Designing an antibody against the WDR59 RWD domain

A protein surface rich in asparagine, threonine and serine poses a chemical problem. Its polar groups already bond with water, so a binder that covers them must supply new partners, while also fitting the nonpolar and charged side chains nearby. Our site has this character and lies on the RWD domain of human WDR59, a protein of the GATOR2 complex.

Target sequence: QEFSLINVQIRNVNVEMDAADRSCTVSVHCSNHRVKMLVKFPAQYPNNAAPSFQFINPTTITSTMKAKLLKILKDTALQKVKRGQSCLEPCLRQLVSCLESF

Starting antibody Fv: VH: QVQLQQSGPRLVRPSQTLSLTCAISGDSITTINILWSWIRQSPSRGLEWLGRTYYDFRFKNDYAVSVKSRITVNPDTSRNQFTLQLNSVTPEDTALYYCARMNDNGDDGESTKVYWGQGTLVTVSS VL: QSALTQPASVSGSPGQSITISCTGTSSDVRNLLLVSWYQQHPDKAPKVLLYEYNKRPSGVSSRFSGSKSGNTASLTISGLQAEDQADYHCSSITGDLLEVFGGGTKLTVL

A model of the two together, with the target as the first chain:
């Protein structure tokens, strides 16, 4: 089963999709923070199966900030996939919002 | 156990290229979230980060602004090593050069956050 | 001048506490949450004492602690011992994800 690529256009965010690996790399460059995140999608996504999120070095944020963000993103993703909905755009908007408030 | 073994000449003439190699054992140069770095130390400037290479599904490089025009760090997956090339050296490049495996991302249980090579004192002199 | 400023030297007597400062001197070095501290004895490579300004790797004594306030991060060594005599370096990450080091501080135990 191939997942559909989502064309996400959010300010300060670049998404590079790898459909063969069912993954994407998300780069965020806010005024105060730079992060990169690997997102992997399970075969059943978005049907009751959330993606996994992993930060990739180097970043400008602490391990505590990463842990907080990962919990928030996982919770947001779970709310969407329980309803069979894609979660990438809401997760990325939340990632940016949190990074801007740090 | 991770070890970094440095090699390369210890005397380089001004205007030539300084070239050092760092061989990795106990880890892979393609390990995600590891920053393979070059750092030098001199009495006049202390510790100075020069640059790094790292693997994020392709190799990436970052270089210190002060040397960016002269530096190249090259990974070599087949030999599991990485090199430093610093062009157009002057006596001010005389320093003790270290390669390092840097893991700055916190709470992974490792007691050692940075593994260092043995150091190579490079003298730039005619 | 370095983007991170440290005093050139500090001194203390056995049993005392001392503090070494690391001050960001430019807008590009604002993220003191990612300050690392290194201890370096003569003829040896540096060793990490603290990362993320106040976290200790396993095996590092609780006598070493870190704090930050404003644009300054601080390393505090309590119960000073003779073997603490060494050079101490701070480092941080710039907004462009580059590493920078402070100029280093020589600690003398009297």
């Amino acid at each position: 089963q191939e997942f559909s690529l989502i064309n996400v256009q959010i300010r300060n965010v670049n998404v590079e999709m790898d459909a063969a690996d069912r993954s994407c790399t998300v780069s965020v460059h806010c005024s105060n923070h730079r992060v990169k995140m690997l997102v992997k999608f399970p075969a059943q996504y978005p049907n009751n199966a959330a993606p996994s999120f992993q930060f990739i070095n180097p970043t400008t944020i602490t391990s505590t900030m990463k842990a907080k963000l990962l919990k928030i993103l996982k919770d947001t993703a779970l709310q969407k996939v329980k309803r069979g909905q894609s979660c990438l755009e809401p997760c990325l908007r939340q990632l940016v919002s949190c990074l801007e408030s740090f | 156990q991770v070890q970094l073994q440095q090699s390369g000449p210890r005397l380089v003439r001004p205007s030539q290229t300084l070239s050092l190699t760092c061989a990795i054992s106990g880890d892979s140069i393609t390990t995600i979230n590891i920053l393979w770095s070059w750092i030098r130390q001199s009495p006049s400037r202390g510790l100075e980060w020069l640059g790094r290479t790292y693997y994020d599904f392709r190799f990436k490089n970052d270089y210190a602004v002060s040397v960016k025009s002269r530096i190249t760090v090259n990974p070599d997956t087949s030999r599991n090593q990485f090199t430093l090339q610093l062009n157009s050296v002057t006596p001010e490049d005389t320093a003790l050069y270290y390669c390092a495996r840097m893991n700055d991302n916190g709470d992974d249980g490792e007691s050692t956050k940075v593994y260092w090579g043995q150091g190579t004192l490079v003298t730039v002199s005619s | 001048q370095s983007a991170l400023t440290q005093p050139a030297s500090v001194s203390g007597s056995p049993g005392q506490s001392i503090t070494i400062s690391c001050t960001g001197t430019s807008s590009d070095v604002r993220n003191l949450l990612l300050v690392s501290w290194y201890q370096q004895h003569p003829d040896k490579a540096p060793k990490v004492l603290l990362y993320e300004y106040n976290k200790r790797p396993s095996g590092v004594s609780s006598r070493f602690s870190g704090s930050k306030s404003g644009n300054t991060a601080s390393l505090t060594i309590s119960g000073l011992q003779a073997e603490d005599q060494a050079d101490y370096h701070c480092s941080s990450i710039t907004g462009d994800l580059l590493e920078v080091f402070g100029g280093g501080t020589k600690l003398t135990v009297l």

Effects on binding are judged in silico from a modelled interface, so structures and outcomes alike are computed rather than measured. The prefixes H: and L: mark the antibody's heavy and light chains, each numbered sequentially, and residues without a prefix belong to the target. Each variant is made from the running best, initially the starting design, and compared with it.

Variant 1. We begin with H:phenylalanine 59 to tryptophan and L:arginine 30 to isoleucine. H:Phe59 has no lasting contact with the target, and L:Arg30 only grazes Asn32. In this mutant, predicted binding is preserved. Neither new side chain engages the target, which probably explains why a larger ring and a lost charge matter so little.

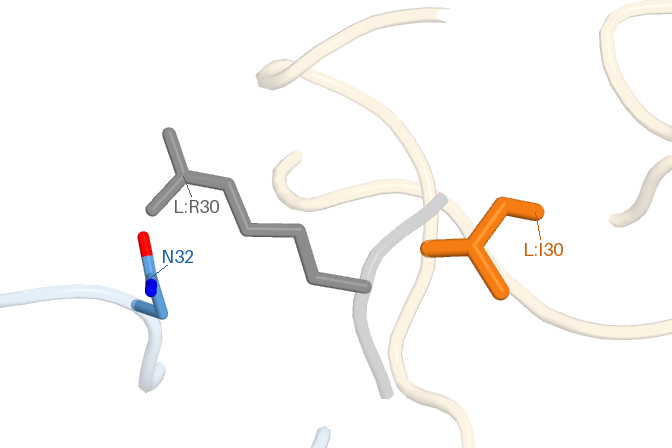
L:arginine 30 to isoleucine beside Asn32, with the old side chain gray, the new one orange and the target blue. Only one of the repeated predictions is pictured each time, with dashes for its possible hydrogen bonds; the description keeps to bonds found in a majority of the models.

Variant 2. The replacements are H:lysine 60 to tyrosine and L:glycine 95 to serine. H:Lys60, in CDR-H2, sits near the like charge of Lys36, while L:Gly95, in CDR-L3, brushes Arg34. Swapping these in is expected to leave a weaker binder. Both new residues make only glancing contacts, H:Arg58 now approaches Lys36, and H:Asn33 loses its backbone hydrogen bonds with Asn57, though it gains another bond there. One repulsion may simply have been traded for another.

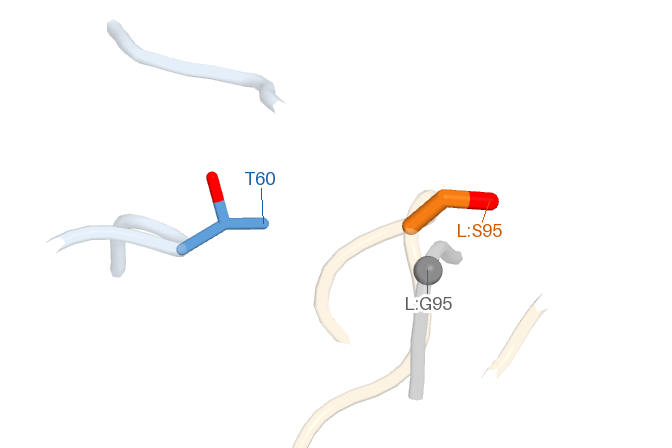
L:glycine 95 to serine, shown with Thr60.

Variant 3. Next come H:aspartate 107 to threonine and L:lysine 55 to tyrosine. Both original residues hydrogen-bond to Ser63, in a target helix. Checked in silico, the pair looks like a wash. H:Thr107 scarcely reaches Ser63 and L:Tyr55 makes no stable contact, but the backbone of H:Gly106 picks up a bond to that serine, which may compensate.

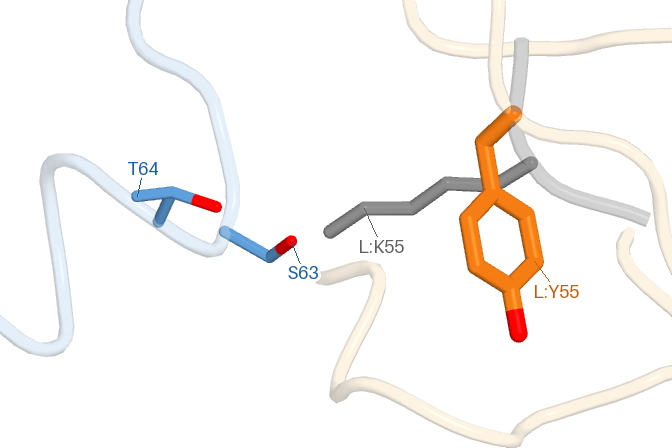
L:lysine 55 to tyrosine, shown with Ser63 and Thr64.

Variant 4. This combines H:asparagine 33 to aspartate, H:lysine 60 to tyrosine and L:aspartate 96 to serine. H:Asn33, in CDR-H1, lies against Ile56 and hydrogen-bonds with Asn57, H:Lys60 is near Lys36, and L:Asp96 forms a salt bridge with Arg34. With these replacements, the complex is predicted to be less stable. H:Asp33 makes a bond to Asn57, but H:Tyr60 finds no partner and L:Ser96 merely skims Arg34. The bridge from H:Asp56 to Lys36 also goes, so poorer charge pairing is a plausible cause.

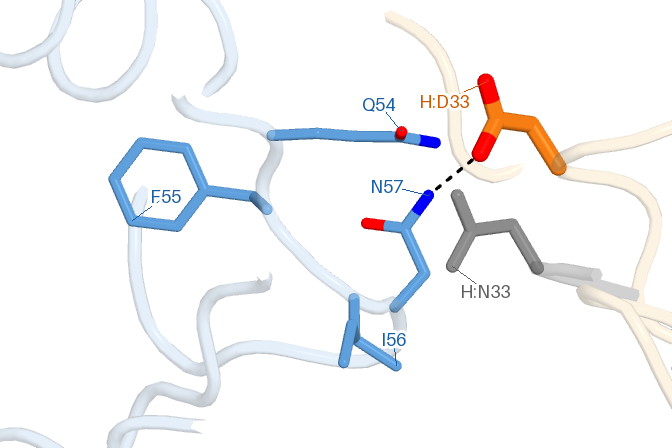
H:asparagine 33 to aspartate, shown with Gln54, Phe55, Ile56 and Asn57.

Variant 5. Consider L:leucine 33 to serine with L:glutamate 52 to tyrosine. Both old side chains rest on Thr62, and L:Glu52, in CDR-L2, hydrogen-bonds to the backbone and side chain of Ser63. Introduced together, they severely compromise predicted affinity. The antibody cannot be placed reliably on the target, so there are no new contacts to read. Losing both nonpolar cover and a carboxylate acceptor may undo this part of the interface, but we cannot divide the blame.

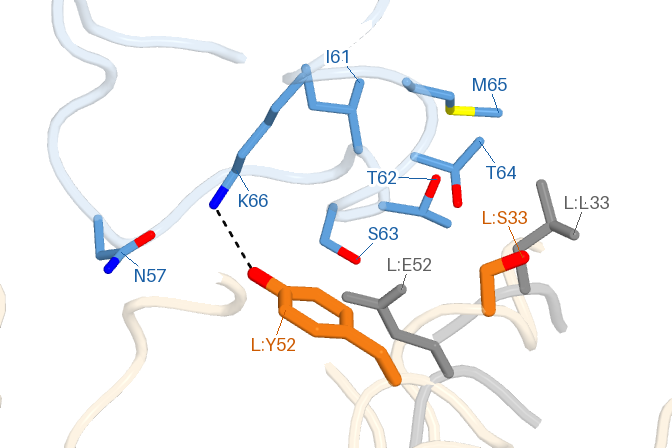
L:glutamate 52 to tyrosine and L:leucine 33 to serine, shown with Asn57 and Ile61 through Lys66.

Variant 6. Here H:lysine 60 to tyrosine and L:glycine 95 to serine are joined by H:aspartate 104 to glutamine. The first two positions lie near Lys36 and Arg34, while H:Asp104, in CDR-H3, has no regular partner on the target. The mutant shows enhanced binding in the model and becomes the running best. H:Gln104 lies against Pro58 and hydrogen-bonds to the backbone of Thr59, H:Tyr60 bonds to Lys36, and L:Ser95 grazes Arg34. Only H:Gln104 distinguishes this from variant 2, so it makes the difference in this combination. A longer, neutral amide probably suits this uncharged loop better than a short carboxylate.

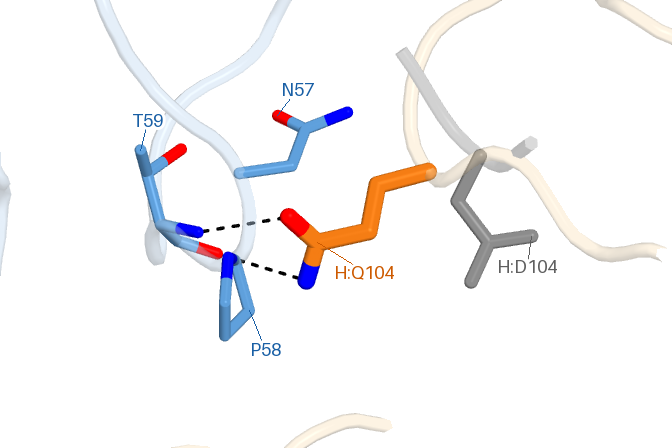
H:aspartate 104 to glutamine, shown with Asn57, Pro58 and Thr59.

Variant 7. Now take H:glutamine 104 to tyrosine and L:arginine 30 to leucine. The glutamine contacts Pro58 and Thr59, and the arginine brushes Asn32. The swap is predicted to leave a far weaker binder. L:Leu30 settles against Asn32, but H:Tyr104 only skims Asn57, and CDR-H1 loses packing against Asn57 and Pro58. The tyrosine may fit poorly and disturb its neighbours, although its effect is not isolated.

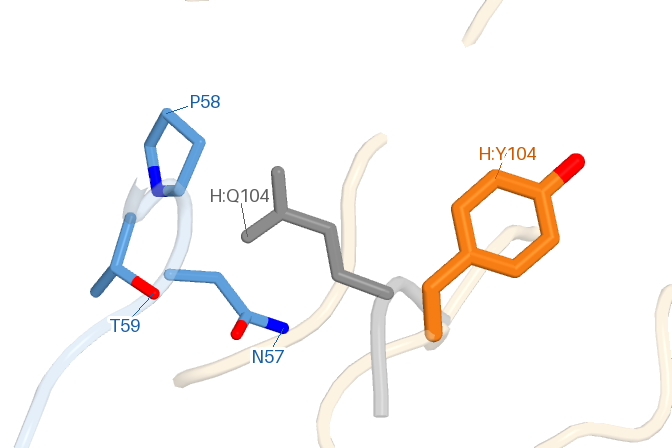
H:glutamine 104 to tyrosine, shown with Asn57, Pro58 and Thr59.

Variant 8. We pair H:asparagine 33 to aspartate with H:aspartate 56 to isoleucine. H:Asn33 bonds with Asn57, while H:Asp56 forms a salt bridge with Lys36 and touches Ile56. In silico, this looks like an even trade. H:Asp33 retains a bond to the backbone of Asn57, and H:Ile56 still packs against the target's Ile56. The salt bridge is gone, which suggests that it is dispensable in this setting.

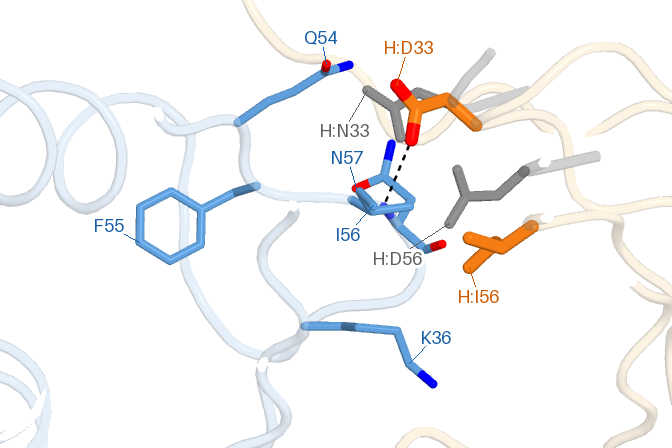
H:asparagine 33 to aspartate and H:aspartate 56 to isoleucine, shown with Lys36 and Gln54 through Asn57.

Variant 9. This time H:aspartate 56 to isoleucine comes with L:serine 95 to glycine. The aspartate contacts Lys36 and Ile56, and the serine lightly touches Arg34. If the binder acquires both, the modelled complex is less stable. H:Ile56 again keeps the packing without the bridge, L:Gly95 brushes Arg34 and Thr60, and H:Asn105 loses bonds to Ile61 and Lys66. Comparison with variant 8 hints that serine steadies CDR-L3 better than flexible glycine, but that variant also carries H:Asp33.

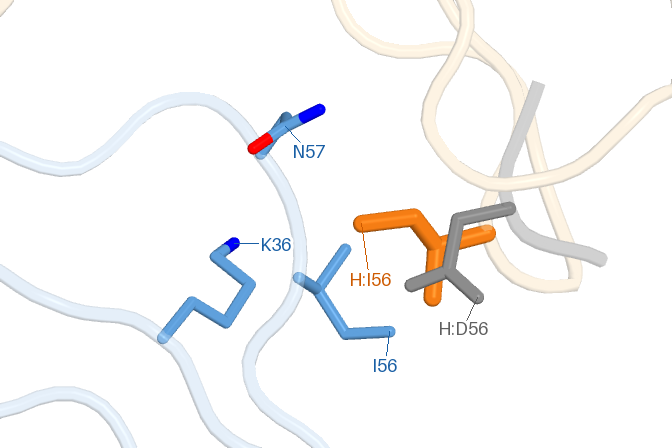
H:aspartate 56 to isoleucine, shown with Lys36, Ile56 and Asn57.

Variant 10. In CDR-L1 we have L:arginine 30 to serine and L:asparagine 31 to serine. Both old residues graze Asn32, and L:Asn31 also skims His33 and Thr60. With these introduced, computed affinity is conserved. L:Ser30 makes faint contacts with Asn32 and Thr60, and L:Ser31 has none that persist. These positions seem too peripheral for shortening to cost much.

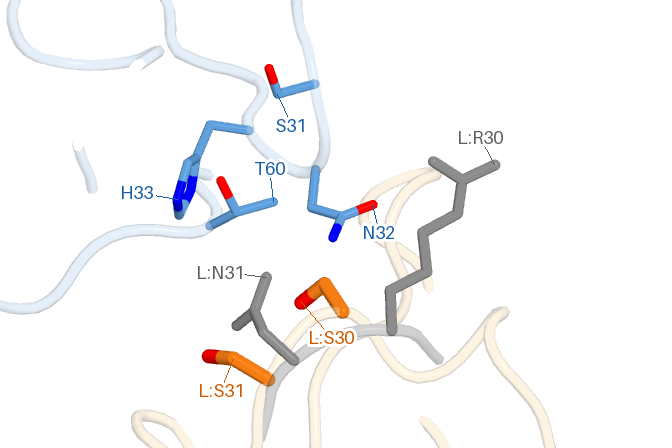
L:asparagine 31 to serine and L:arginine 30 to serine, shown with Ser31, Asn32, His33 and Thr60.

Variant 11. Here L:arginine 30 to serine accompanies L:aspartate 96 to tyrosine. The arginine brushes Asn32, and the aspartate pairs with Arg34. The mutant's predicted binding is about unchanged. L:Ser30 stays near Asn32, L:Tyr96 packs against Arg34, and the backbone of L:Ser95 gains a bond to that arginine. Aromatic rings often associate well with arginine, so these contacts may stand in for the salt bridge.

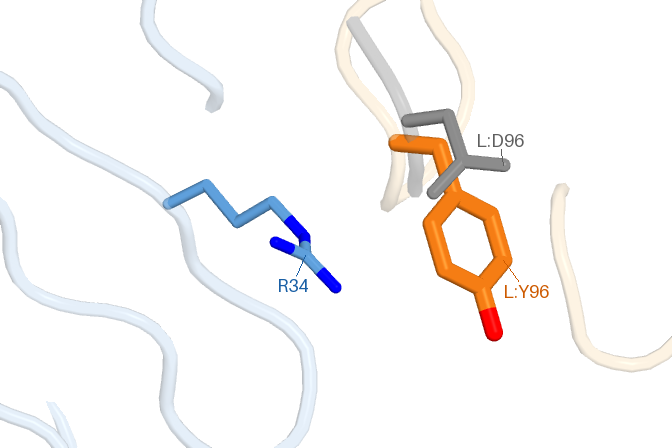
L:aspartate 96 to tyrosine, shown with Arg34.

Variant 12. The replacements are H:phenylalanine 57 to arginine and H:glutamine 104 to phenylalanine. H:Phe57 rests on Leu38 in a target strand, and H:Gln104 contacts Pro58 and Thr59. Swapping them in is expected to give an equally good binder. H:Arg57 hydrogen-bonds to Thr25, while H:Phe104 has no lasting contact. New bonds, including those from H:Asn105 to Asn57 and L:Asn31 to Thr60, may offset the loss. Notice that losing the glutamine is therefore unlikely to explain variant 7 by itself.

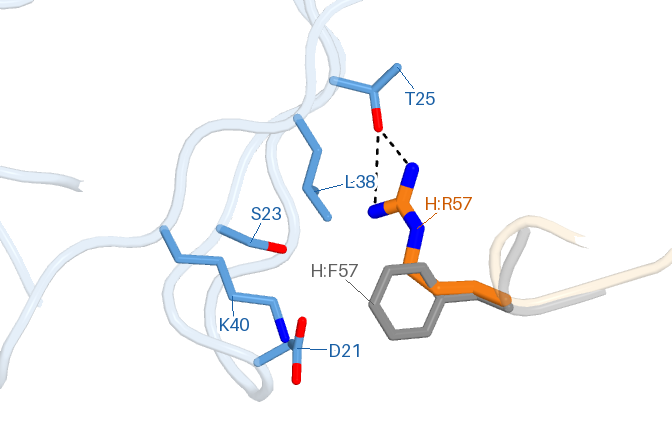
H:phenylalanine 57 to arginine, shown with Asp21, Ser23, Thr25, Leu38 and Lys40.

Variant 13. Consider H:aspartate 56 to threonine with H:asparagine 105 to alanine. H:Asp56 contacts Lys36 and Ile56, while H:Asn105 touches Ser63 and bonds to Lys66 and the backbone of Ile61. Checked in silico, this looks like a slight upgrade, and it becomes the running best. H:Thr56 keeps the Ile56 packing, H:Ala105 bonds to Lys66 through its backbone, and H:Gln104 adds contacts with Asn57 and Thr59. A smaller residue may let CDR-H3 settle differently, but either replacement could be responsible.

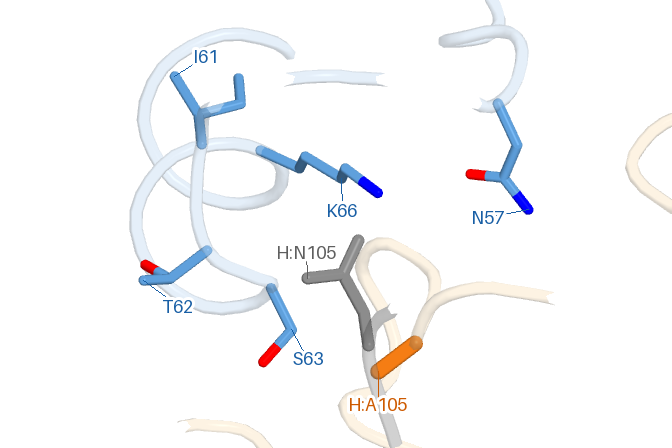
H:asparagine 105 to alanine, shown with Asn57, Ile61, Thr62, Ser63 and Lys66.

Variant 14. This combines L:proline 57 to isoleucine, L:aspartate 96 to serine and L:glutamate 99 to leucine. Of the old residues, only L:Asp96 consistently touches the target, through its bridge to Arg34. With all three replaced, the complex is predicted to be as stable as before. L:Ser96 just reaches Arg34, and the other two remain out of contact. Gains in CDR-H2, including a bond from H:Tyr54 to Lys36, may balance the missing bridge.

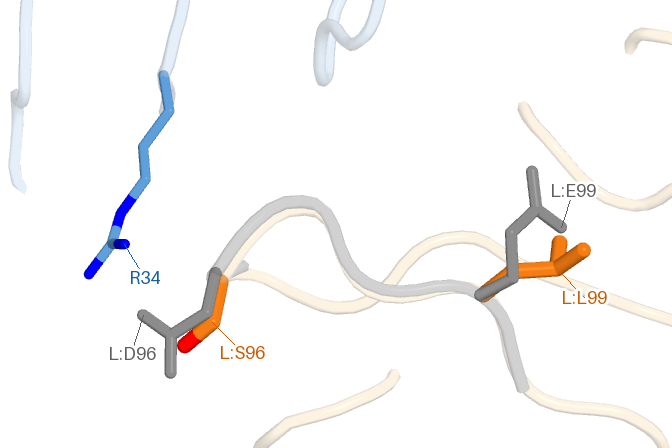
L:aspartate 96 to serine and L:glutamate 99 to leucine, shown with Arg34.

Variant 15. Now take H:asparagine 33 to aspartate, H:phenylalanine 57 to isoleucine and L:aspartate 96 to serine. In the running best, H:Asn33 bonds to the backbones of Phe55 and Asn57, H:Phe57 covers Glu16 and Thr25, and L:Asp96 pairs with Arg34. Introduced together, the replacements lower predicted affinity. H:Ile57 keeps similar packing, L:Ser96 gives up the bridge, and H:Asp33 bonds to Gln54 and Asn57 but no longer to Phe55. Aspartate lacks the amide's hydrogen-bond donor, which may contribute, as may the CDR-H3 contacts lost at Pro58 and Lys66.

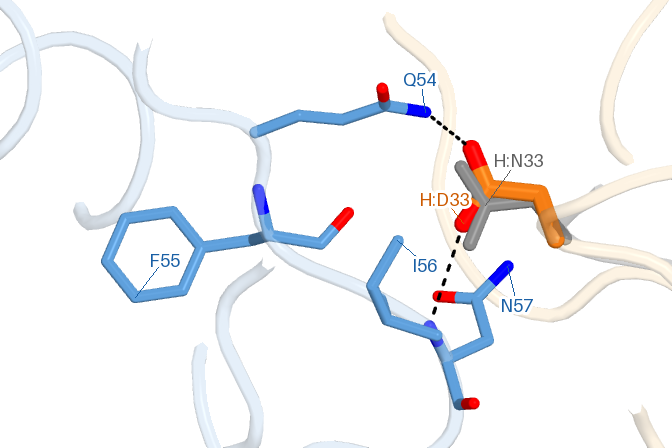
H:asparagine 33 to aspartate, shown with Gln54 through Asn57.

Variant 16. In CDR-L3 we have L:leucine 97 to alanine and L:glutamate 99 to leucine. L:Leu97 lies against Arg34, Pro58 and Thr59, while L:Glu99 has no stable target contact. Predicted binding is slightly enhanced, and the mutant becomes the running best. L:Ala97 still touches Arg34 and Pro58, and L:Leu99 stays out of contact. Arg34 gains a salt bridge with framework residue H:Asp62 and a hydrogen bond with H:Tyr54, although it also nears the positive H:Arg52. The smaller alanine may give Arg34 room to reach the heavy chain, but it is not tested alone.

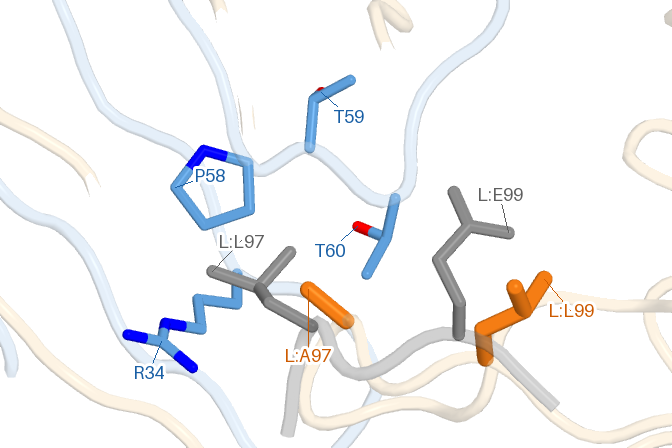
L:leucine 97 to alanine and L:glutamate 99 to leucine, shown with Arg34, Pro58, Thr59 and Thr60.

The best design overall is variant 16, which carries forward the replacements of variants 6 and 13. It differs from the start by H:Thr56, H:Tyr60, H:Gln104, H:Ala105, L:Ser95, L:Ala97 and L:Leu99. Its interface is modelled with confidence, and its predicted binding is far better than the starting design's.

Final sequence: VH: QVQLQQSGPRLVRPSQTLSLTCAISGDSITTINILWSWIRQSPSRGLEWLGRTYYTFRFYNDYAVSVKSRITVNPDTSRNQFTLQLNSVTPEDTALYYCARMNQAGDDGESTKVYWGQGTLVTVSS VL: QSALTQPASVSGSPGQSITISCTGTSSDVRNLLLVSWYQQHPDKAPKVLLYEYNKRPSGVSSRFSGSKSGNTASLTISGLQAEDQADYHCSSITSDALLVFGGGTKLTVL

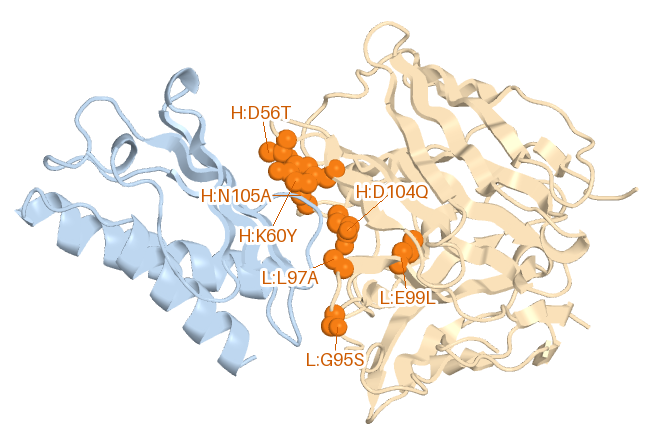
The whole final complex, with the target pale blue, the binder pale orange and side chains that differ from the start as orange spheres.

What, then, does this target want? The predictions favor a binder that follows the stretch from Ile56 to Ser63 and bonds to its backbone. Neutral amides serve well at H:Asn33 and H:Gln104, while H:Tyr54 and L:Ala97 cover Pro58. Further along, the favored arrangement has nonpolar L:Leu33 and L:Leu34 against Thr62 and the carboxylate of L:Glu52 at Ser63.

On the neighbouring strands, the predictions favor H:Arg58 opposite Glu16, H:Asp62 opposite Arg34, and uncharged H:Thr56 and H:Tyr60, although the tyrosine appears in an improvement only alongside H:Gln104. Small side chains are modestly favored at H:Ala105 and L:Ala97, each in combination with another replacement. The salt bridges of H:Asp56 and L:Asp96 appear negotiable, and the edge position of L:Arg30 accepts varied chemistry.

Above all, the predictions argue against replacing L:Leu33 and L:Glu52 together with serine and tyrosine, and against H:Tyr104 with L:Leu30. Both variants that combine H:Asp33 with L:Ser96 also fare worse. Since every variant changes several residues, these warnings apply most firmly to the combinations tested.